# A Minibinder for the Planobispora Anti-Sigma Factor Antagonist

The target was the anti-sigma factor antagonist from Planobispora.

Target sequence: MRLHERAGGIVIAQVHGELTIGVEPLLGRQLNDLWGRPGLRALVVDVAEVGFCDSIGLGELIGVYNRCQVHQISFALAGAAGMLARLLDITGLHAVFVTFPDAAVAAEHLAADSEAER

Starting binder sequence: SKERMEEFKRSVTIYLFLLLNLLDKIKMLKEEGDKLSKENVKRLKKLIKRDAKTLIKQYEKVIKEAQ

In silico complex, binder last:
Amino acid sequence: MRLHERAGGIVIAQVHGELTIGVEPLLGRQLNDLWGRPGLRALVVDVAEVGFCDSIGLGELIGVYNRCQVHQISFALAGAAGMLARLLDITGLHAVFVTFPDAAVAAEHLAADSEAER
Amino acid sequence: SKERMEEFKRSVTIYLFLLLNLLDKIKMLKEEGDKLSKENVKRLKKLIKRDAKTLIKQYEKVIKEAQ
């Protein structure tokens, strides 16, 4: 996983490989230092390079999303396609996660939304 | 019918993921609540209550479709 910091309190977490059991460190653990950070306003989780995701991986995304909700951080998922997009549909999570085709589009949208809240 | 069974299975799947979402928040309150600000604990409890109401509505939908 690689973190990219953008202006306006936006962080992009670029995830690659697999979101499943036995893949270490788990996504929630990798992001654990973000939840108390002052000035963090939005998190984009970029899954365009995730090759496989199962119910364990969806659970990791839910955990990250829930922590964003509690800490008033805007959450977006970017690059979900193929199997992951189908998993989001059949689980009903496509109605929970705000999704974008890529991280740049997500970051632009979240920057605009953050300004409108002011 | 085959269509009715697939709609029922989808409704059960949605229920299961709503339950997982709720359980994650409850676990967060239990395990991390003392590390959260008072305001964030209050927000987490409010979100748990909201999600529990959504889960009950989905349960009722599942039961109705099972009949």

All structures and binding changes described here were computed rather than measured.

## The first helix and the target's hydrophobic patch

The first mutant was F17Y+I63K. Phe17, in the binder's first helix, lay against target Leu58 and Thr91, while Ile63, in its second helix, had no lasting contact. The predicted effect on binding was favorable, and this mutant became the current lead. Tyr17 kept the same partners, Lys63 stayed clear, and binder Leu20 now met target Ile62. Tyrosine preserves the aromatic ring while adding a hydroxyl, which may suit a partly exposed site, but neither mutation could be credited alone.

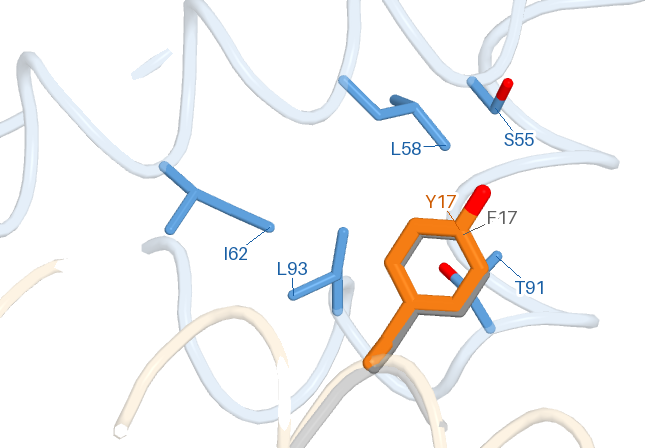
F17Y is shown with target Leu58, Ile62 and Thr91, the old side chain in gray, the new one in orange and target residues in blue. Dashes in these pictures mark polar contacts in a single prediction; the text goes by what most predictions agree on, which may be fewer bonds.

T13V+L20M+N40A changed binder Thr13, which rested on target Thr91, Leu20, which rested on Ile62, and Asn40, which touched Val70 and hydrogen-bonded to His71. The computed verdict was neutral, and the lead stood. Val13 reached target Ile90 as well as Thr91, Met20 stayed on Ile62, and Ala40 only grazed Val70. The lost hydrogen bond was either dispensable or offset by the other changes.

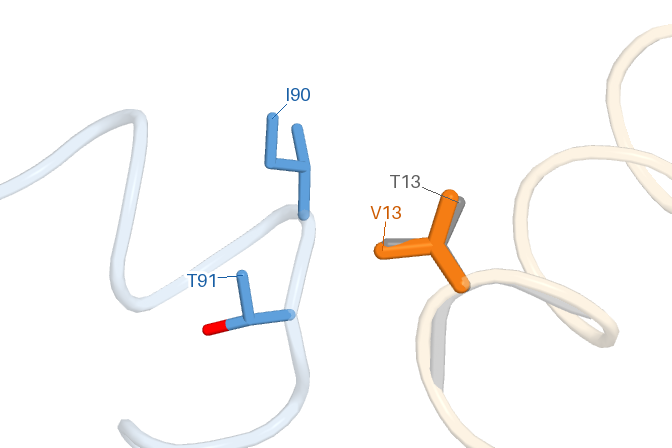
T13V is shown with target Ile90 and Thr91.

## The surface around target Asn66 and Val70

L36F+L44F+L47R replaced three binder leucines. Leu36, in the loop between the helices, and Leu44, in the second helix, both contacted target Val70, and Leu47 contacted Gln69. This mutant likely ranked far below the current lead as a binder. It could not be placed reliably on the target, so its contacts were unknown. Two rigid rings may have crowded Val70, or the new charge may have disturbed a nonpolar surface.

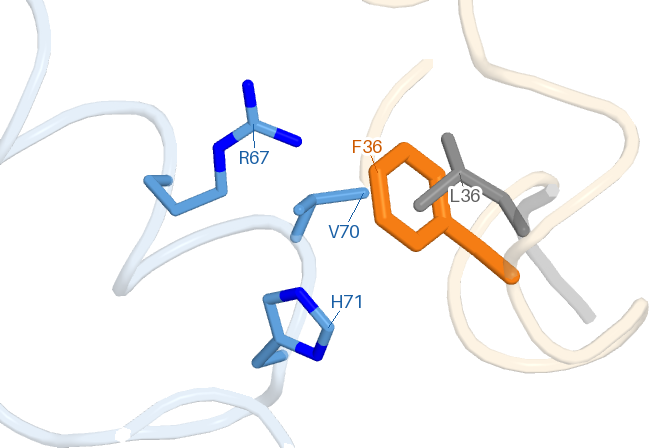
L36F is shown with target Arg67, Val70 and His71.

R43F+L47I+R50L lay along the second helix. Binder Arg43 touched target Val70 and Gln72, hydrogen-bonding to the former's backbone and to the latter. Leu47 met target Gln69, and Arg50 brushed Tyr65 and Gln69. The mutant was expected to bind far less avidly than the current lead, and no dependable complex emerged. Phenylalanine cannot donate arginine's side-chain hydrogen bonds, making their loss a plausible cause.

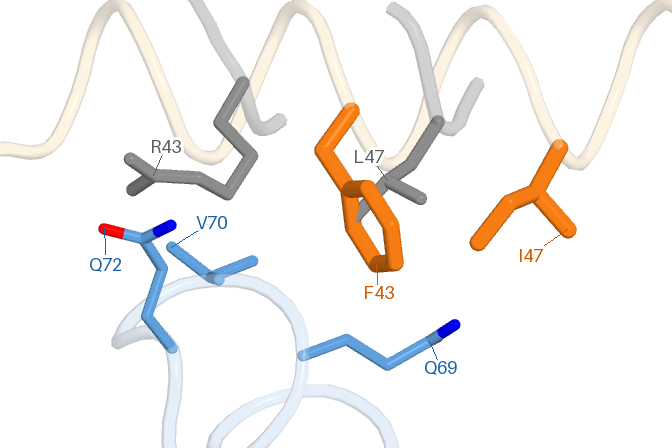
R43F and L47I are overlaid on the earlier design's pose, with target Gln69, Val70 and Gln72.

K25S+E32Q+L44M altered binder Lys25, which lay along target Asn66 and hydrogen-bonded to it and Gln69; Glu32, which formed a salt bridge with Arg67; and Leu44, which touched Val70. The computed call was strongly unfavorable, with the binding arrangement left uncertain. Serine lacks lysine's reach and glutamine lacks glutamate's charge, so two polar attachments may have weakened together.

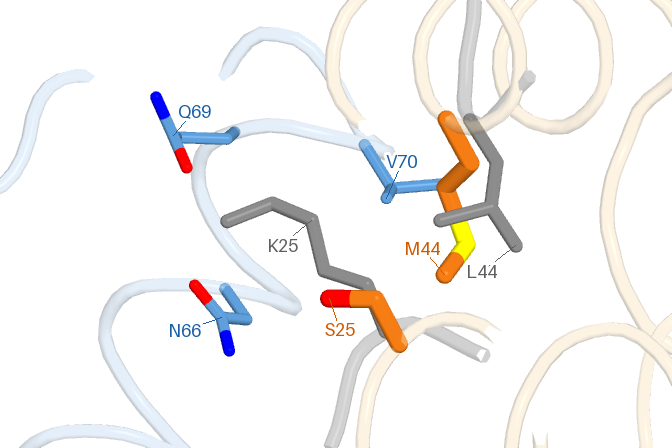
K25S and L44M are overlaid on the earlier design's pose, with target Asn66, Gln69 and Val70.

## The face of the first helix

In I14M+L20N+D24N, the original binder Ile14 skimmed target Ile90, Thr91 and Gly92, and Leu20 covered Ile62. Asp24 hydrogen-bonded to target Asn66 and paired with the charge of Arg67. The predicted verdict was heavily unfavorable, and no trustworthy pose was found. Asparagine would put a polar group against Ile62 at position 20 and remove the salt bridge at position 24, either of which could have mattered.

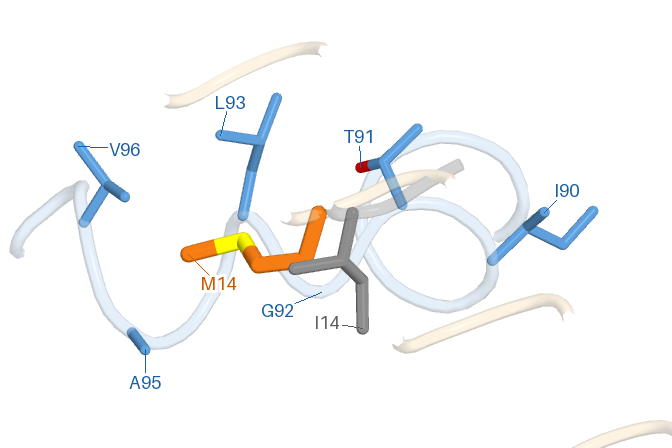
I14M is shown with target Ile90, Thr91 and Gly92.

I14K+Y17V+K25N again changed the lightly engaged binder Ile14, together with Tyr17 on target Leu58 and Thr91, and Lys25 on Asn66 and Gln69. It was predicted to rank well beneath the current lead, without a settled position on the target. Valine probably covered too little of the patch beneath the ring, while asparagine may have been too short to replace lysine.

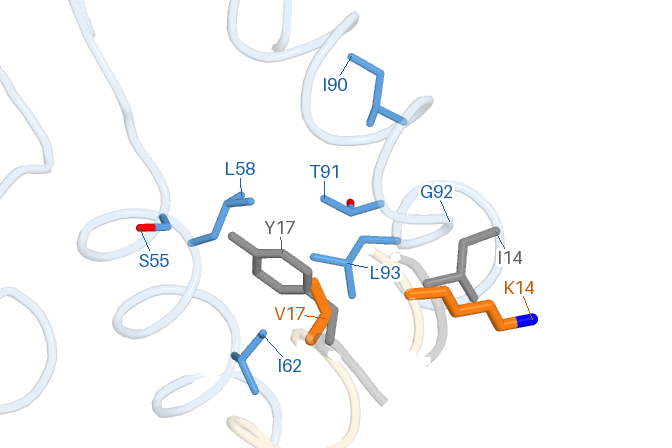
Y17V and I14K are shown with target Leu58, Ile90, Thr91 and Gly92.

R10V+Y17L+N40Y replaced binder Arg10, which held target Asp89 by a salt bridge and a hydrogen bond to its backbone. It also replaced Tyr17, on target Leu58 and Thr91, and Asn40, on Val70 and His71. Far less avid binding was expected than for the current lead, and the complex remained unresolved. Valine could not reproduce arginine's polar interactions, although losing the ring at position 17 or adding one at 40 may also have contributed.

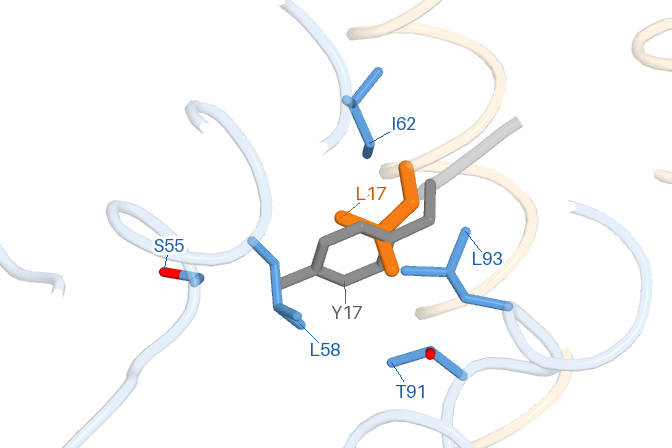
Y17L is shown with target Leu58, Ile62, Thr91 and Leu93.

I14V+K25Y+M28F trimmed binder Ile14, at the edge of target Ile90 through Gly92. It also put rings in place of Lys25, the partner of target Asn66 and Gln69, and Met28, which spread across Asn66, Arg67 and Val70. The predicted effect was sharply unfavorable, and no reliable model of the complex resulted. Flexible chains may follow this stretch of target helix better than rigid rings do.

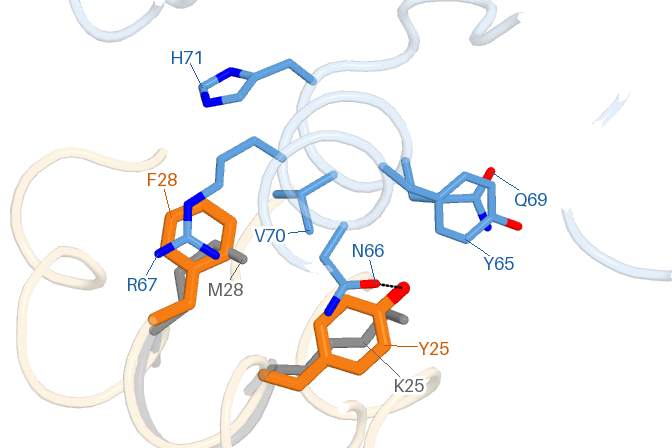
K25Y and M28F are shown with target Asn66, Arg67, Gln69 and Val70.

## The margins of the first helix

R4K+T13V+L18K combined changes at binder Arg4 and Leu18, neither in steady contact, with one at Thr13, which touched target Thr91. The computed verdict was favorable, and this became the current lead. Val13 stayed on Thr91, and neither lysine engaged the target. Valine is similar to threonine in shape but less polar, which might suit that spot. However, T13V had also appeared in a neutral mutant, and the contacts did not explain the gain.

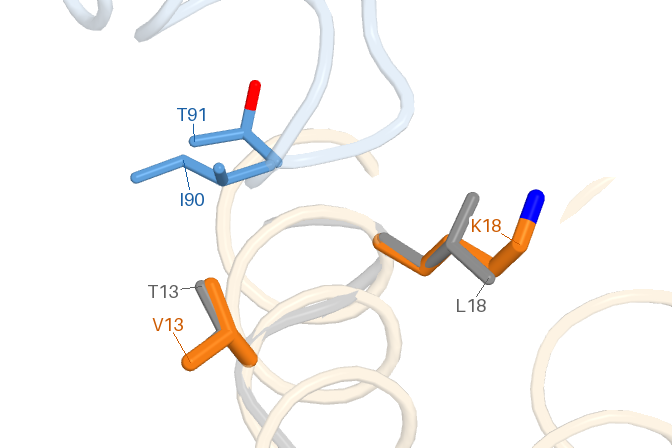
T13V and L18K are shown with target Ile90 and Thr91.

L20M+K27R exchanged binder Leu20, on target Ile62, and Lys27, which had no persistent partner. It was predicted to rank alongside the current lead and was not carried forward. Met20 maintained the Ile62 contact, and Arg27 found none. As in the earlier L20M mutant, a similarly sized hydrophobic chain seemed to serve equally well.

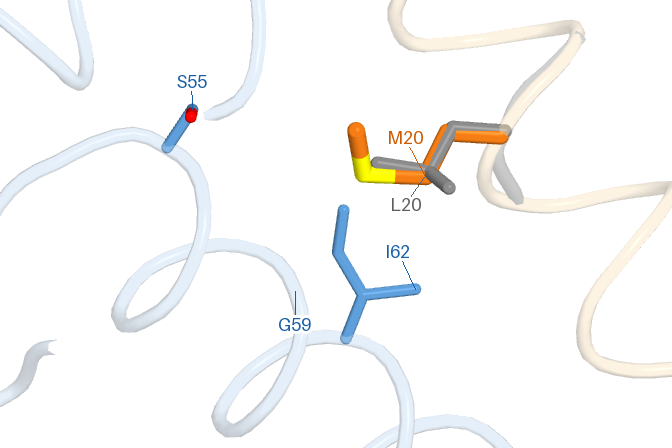
L20M is shown with target Ser55, Gly59 and Ile62.

## Contacts across both helices

Y17T+E32Y+R43M replaced binder Tyr17, now touching target Ser55, Leu58 and Thr91; Glu32, paired with Arg67; and Arg43, hydrogen-bonded to Val70 and Gln72. The mutant was expected to bind much less avidly than the current lead and had no well-defined pose. Removing a ring, a negative charge and a hydrogen-bond donor at once probably weakened several separate attachments.

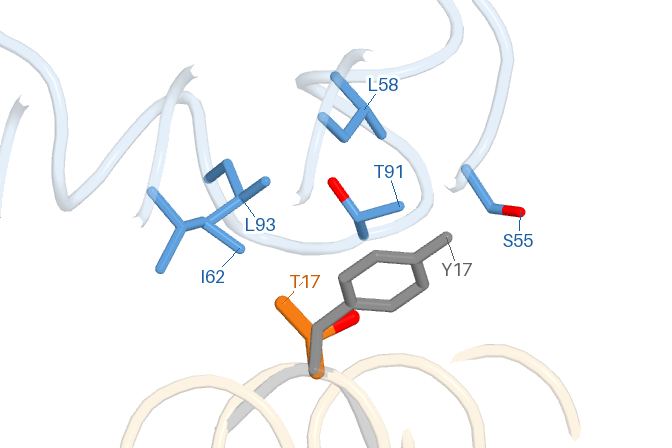
Y17T is overlaid on the earlier design's pose, with target Ser55, Leu58 and Thr91.

N21V+N40A+K42E changed binder Asn21, which touched target Ile62 and made both an ordinary and a backbone-mediated hydrogen bond with Asn66. Binder Asn40 contacted target Val70 and His71, while Lys42 had no stable contact. The predicted call was favorable, making this the current lead. Val21 retained the Ile62 contact and the backbone bond but gave up the other bond. Ala40 scarcely met Val70, and Glu42 stayed clear. A nonpolar neighbor for Ile62 may have outweighed the lost hydrogen bonds, although N21V was never tested alone.

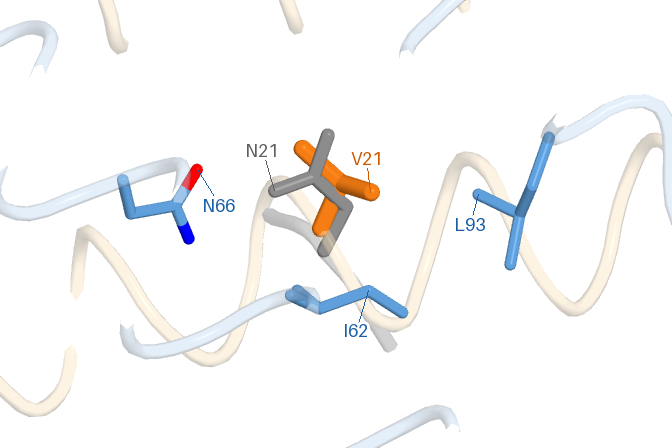
N21V is shown with target Ile62, Asn66 and Leu93.

D24Q+A40F altered binder Asp24, the partner of target Asn66 and Arg67, and Ala40, which just reached Val70. The modelled verdict was strongly unfavorable. Gln24 instead hydrogen-bonded to the backbone of target Gly59 and Gly63 and touched Ile62. Phe40 settled against target Val70 and His71, while binder Met28 lost Val70. The new contacts apparently did not compensate for the missing salt bridge or the altered fit around Val70.

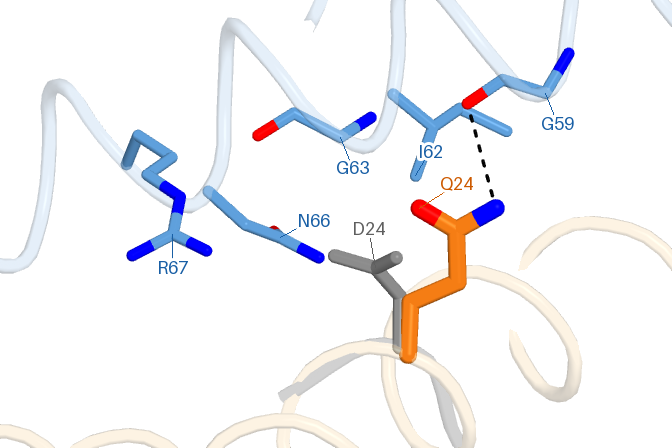
D24Q is shown with target Gly59, Ile62, Gly63, Asn66 and Arg67.

Y17L+R43L+L47Y replaced binder Tyr17, by now on target Leu58, Thr91 and Leu93; Arg43, on Val70 and Gln72; and Leu47, on Gln69 and Val70. It likely ranked far below the current lead, and its placement was unreliable. Leucine offers neither tyrosine's broad face nor arginine's hydrogen bonds, so the result fitted the earlier substitutions at both positions.

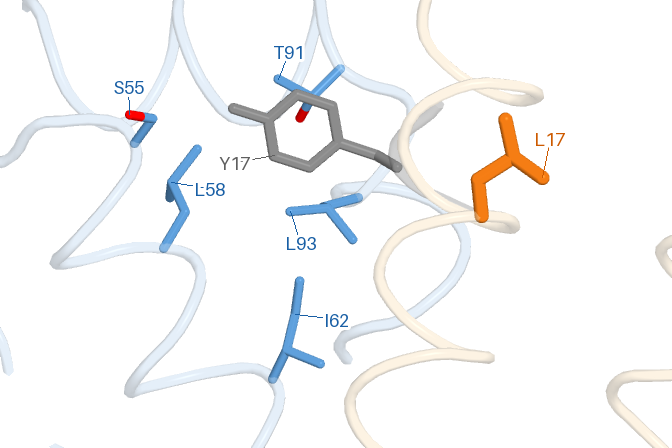
Y17L is overlaid on the earlier design's pose, with target Leu58, Thr91 and Leu93.

K25A+A40D shortened binder Lys25, which hydrogen-bonded to target Asn66 and Gln69, and put a charge in place of Ala40, at the fringe of Val70. Much less avid binding was predicted than for the current lead. Ala25 only brushed Asn66, while Asp40 touched Val70 and restored a hydrogen bond to His71. Binder Asp24 also gained contact with target Ile62, and binder Arg50 bonded to Gln69. The lost lysine interactions seemed the likelier cause, though a charge beside Val70 could also have been costly.

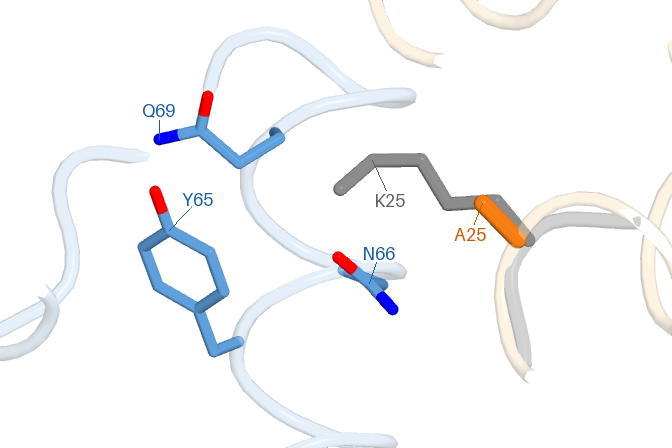
K25A is shown with target Tyr65, Asn66 and Gln69.

V13W+K25S+R43S changed binder Val13, on target Thr91; Lys25, on Asn66 and Gln69; and Arg43, on Val70 and Gln72. The computed effect was strongly unfavorable, and no credible pose emerged. The serines were probably too short to keep the hydrogen bonds, and tryptophan may have crowded Thr91.

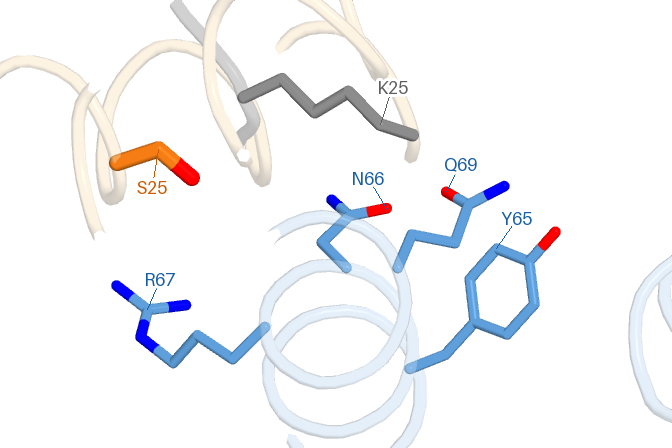
K25S is overlaid on the earlier design's pose, with target Asn66 and Gln69.

## The complete interface

The best design was the N21V+N40A+K42E mutant, which also carried F17Y+I63K and R4K+T13V+L18K. It was predicted to bind far better than the starting design, with a confidently modelled interface.

Final binder sequence: SKEKMEEFKRSVVIYLYKLLVLLDKIKMLKEEGDKLSKEAVERLKKLIKRDAKTLIKQYEKVKKEAQ

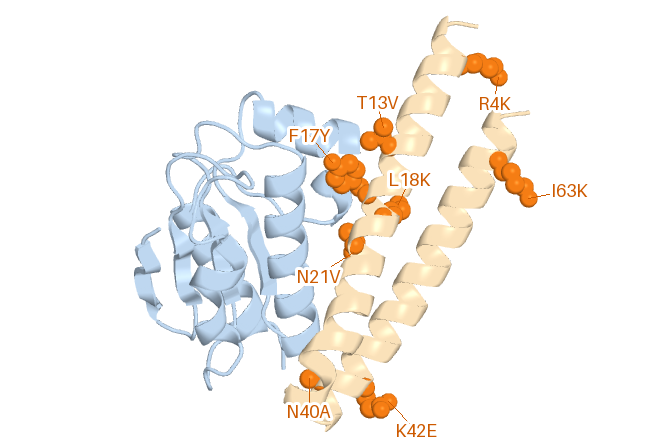
The final complex is shown with the target in pale blue, the binder in pale orange and side chains that differ from the start as orange spheres.

The predictions favored nonpolar cover for the target's hydrophobic patch. The binder supplied it through Val13 against Thr91, an aromatic ring at position 17 over Leu58, Thr91 and Leu93, and Val21 against Ile62. Leucine and methionine both suited binder position 20. Around target Val70, the favored designs kept binder Met28, Leu44 and Leu47, with a small alanine at position 40.

They also kept long, positively charged hydrogen-bond donors: binder Arg10 for target Asp89, Lys25 for Asn66 and Gln69, and Arg43 for the Val70 backbone and Gln72. Binder Asp24 and Glu32 provided negative charges for target Arg67.

The predictions argued against replacing these charged residues, exchanging the ring at position 17 for a smaller side chain, or adding bulky rings near target Val70, even where new contacts formed. Because every mutant combined several mutations, these preferences were inferred from combinations, with the most repeated support for keeping binder Tyr17, Lys25 and Arg43.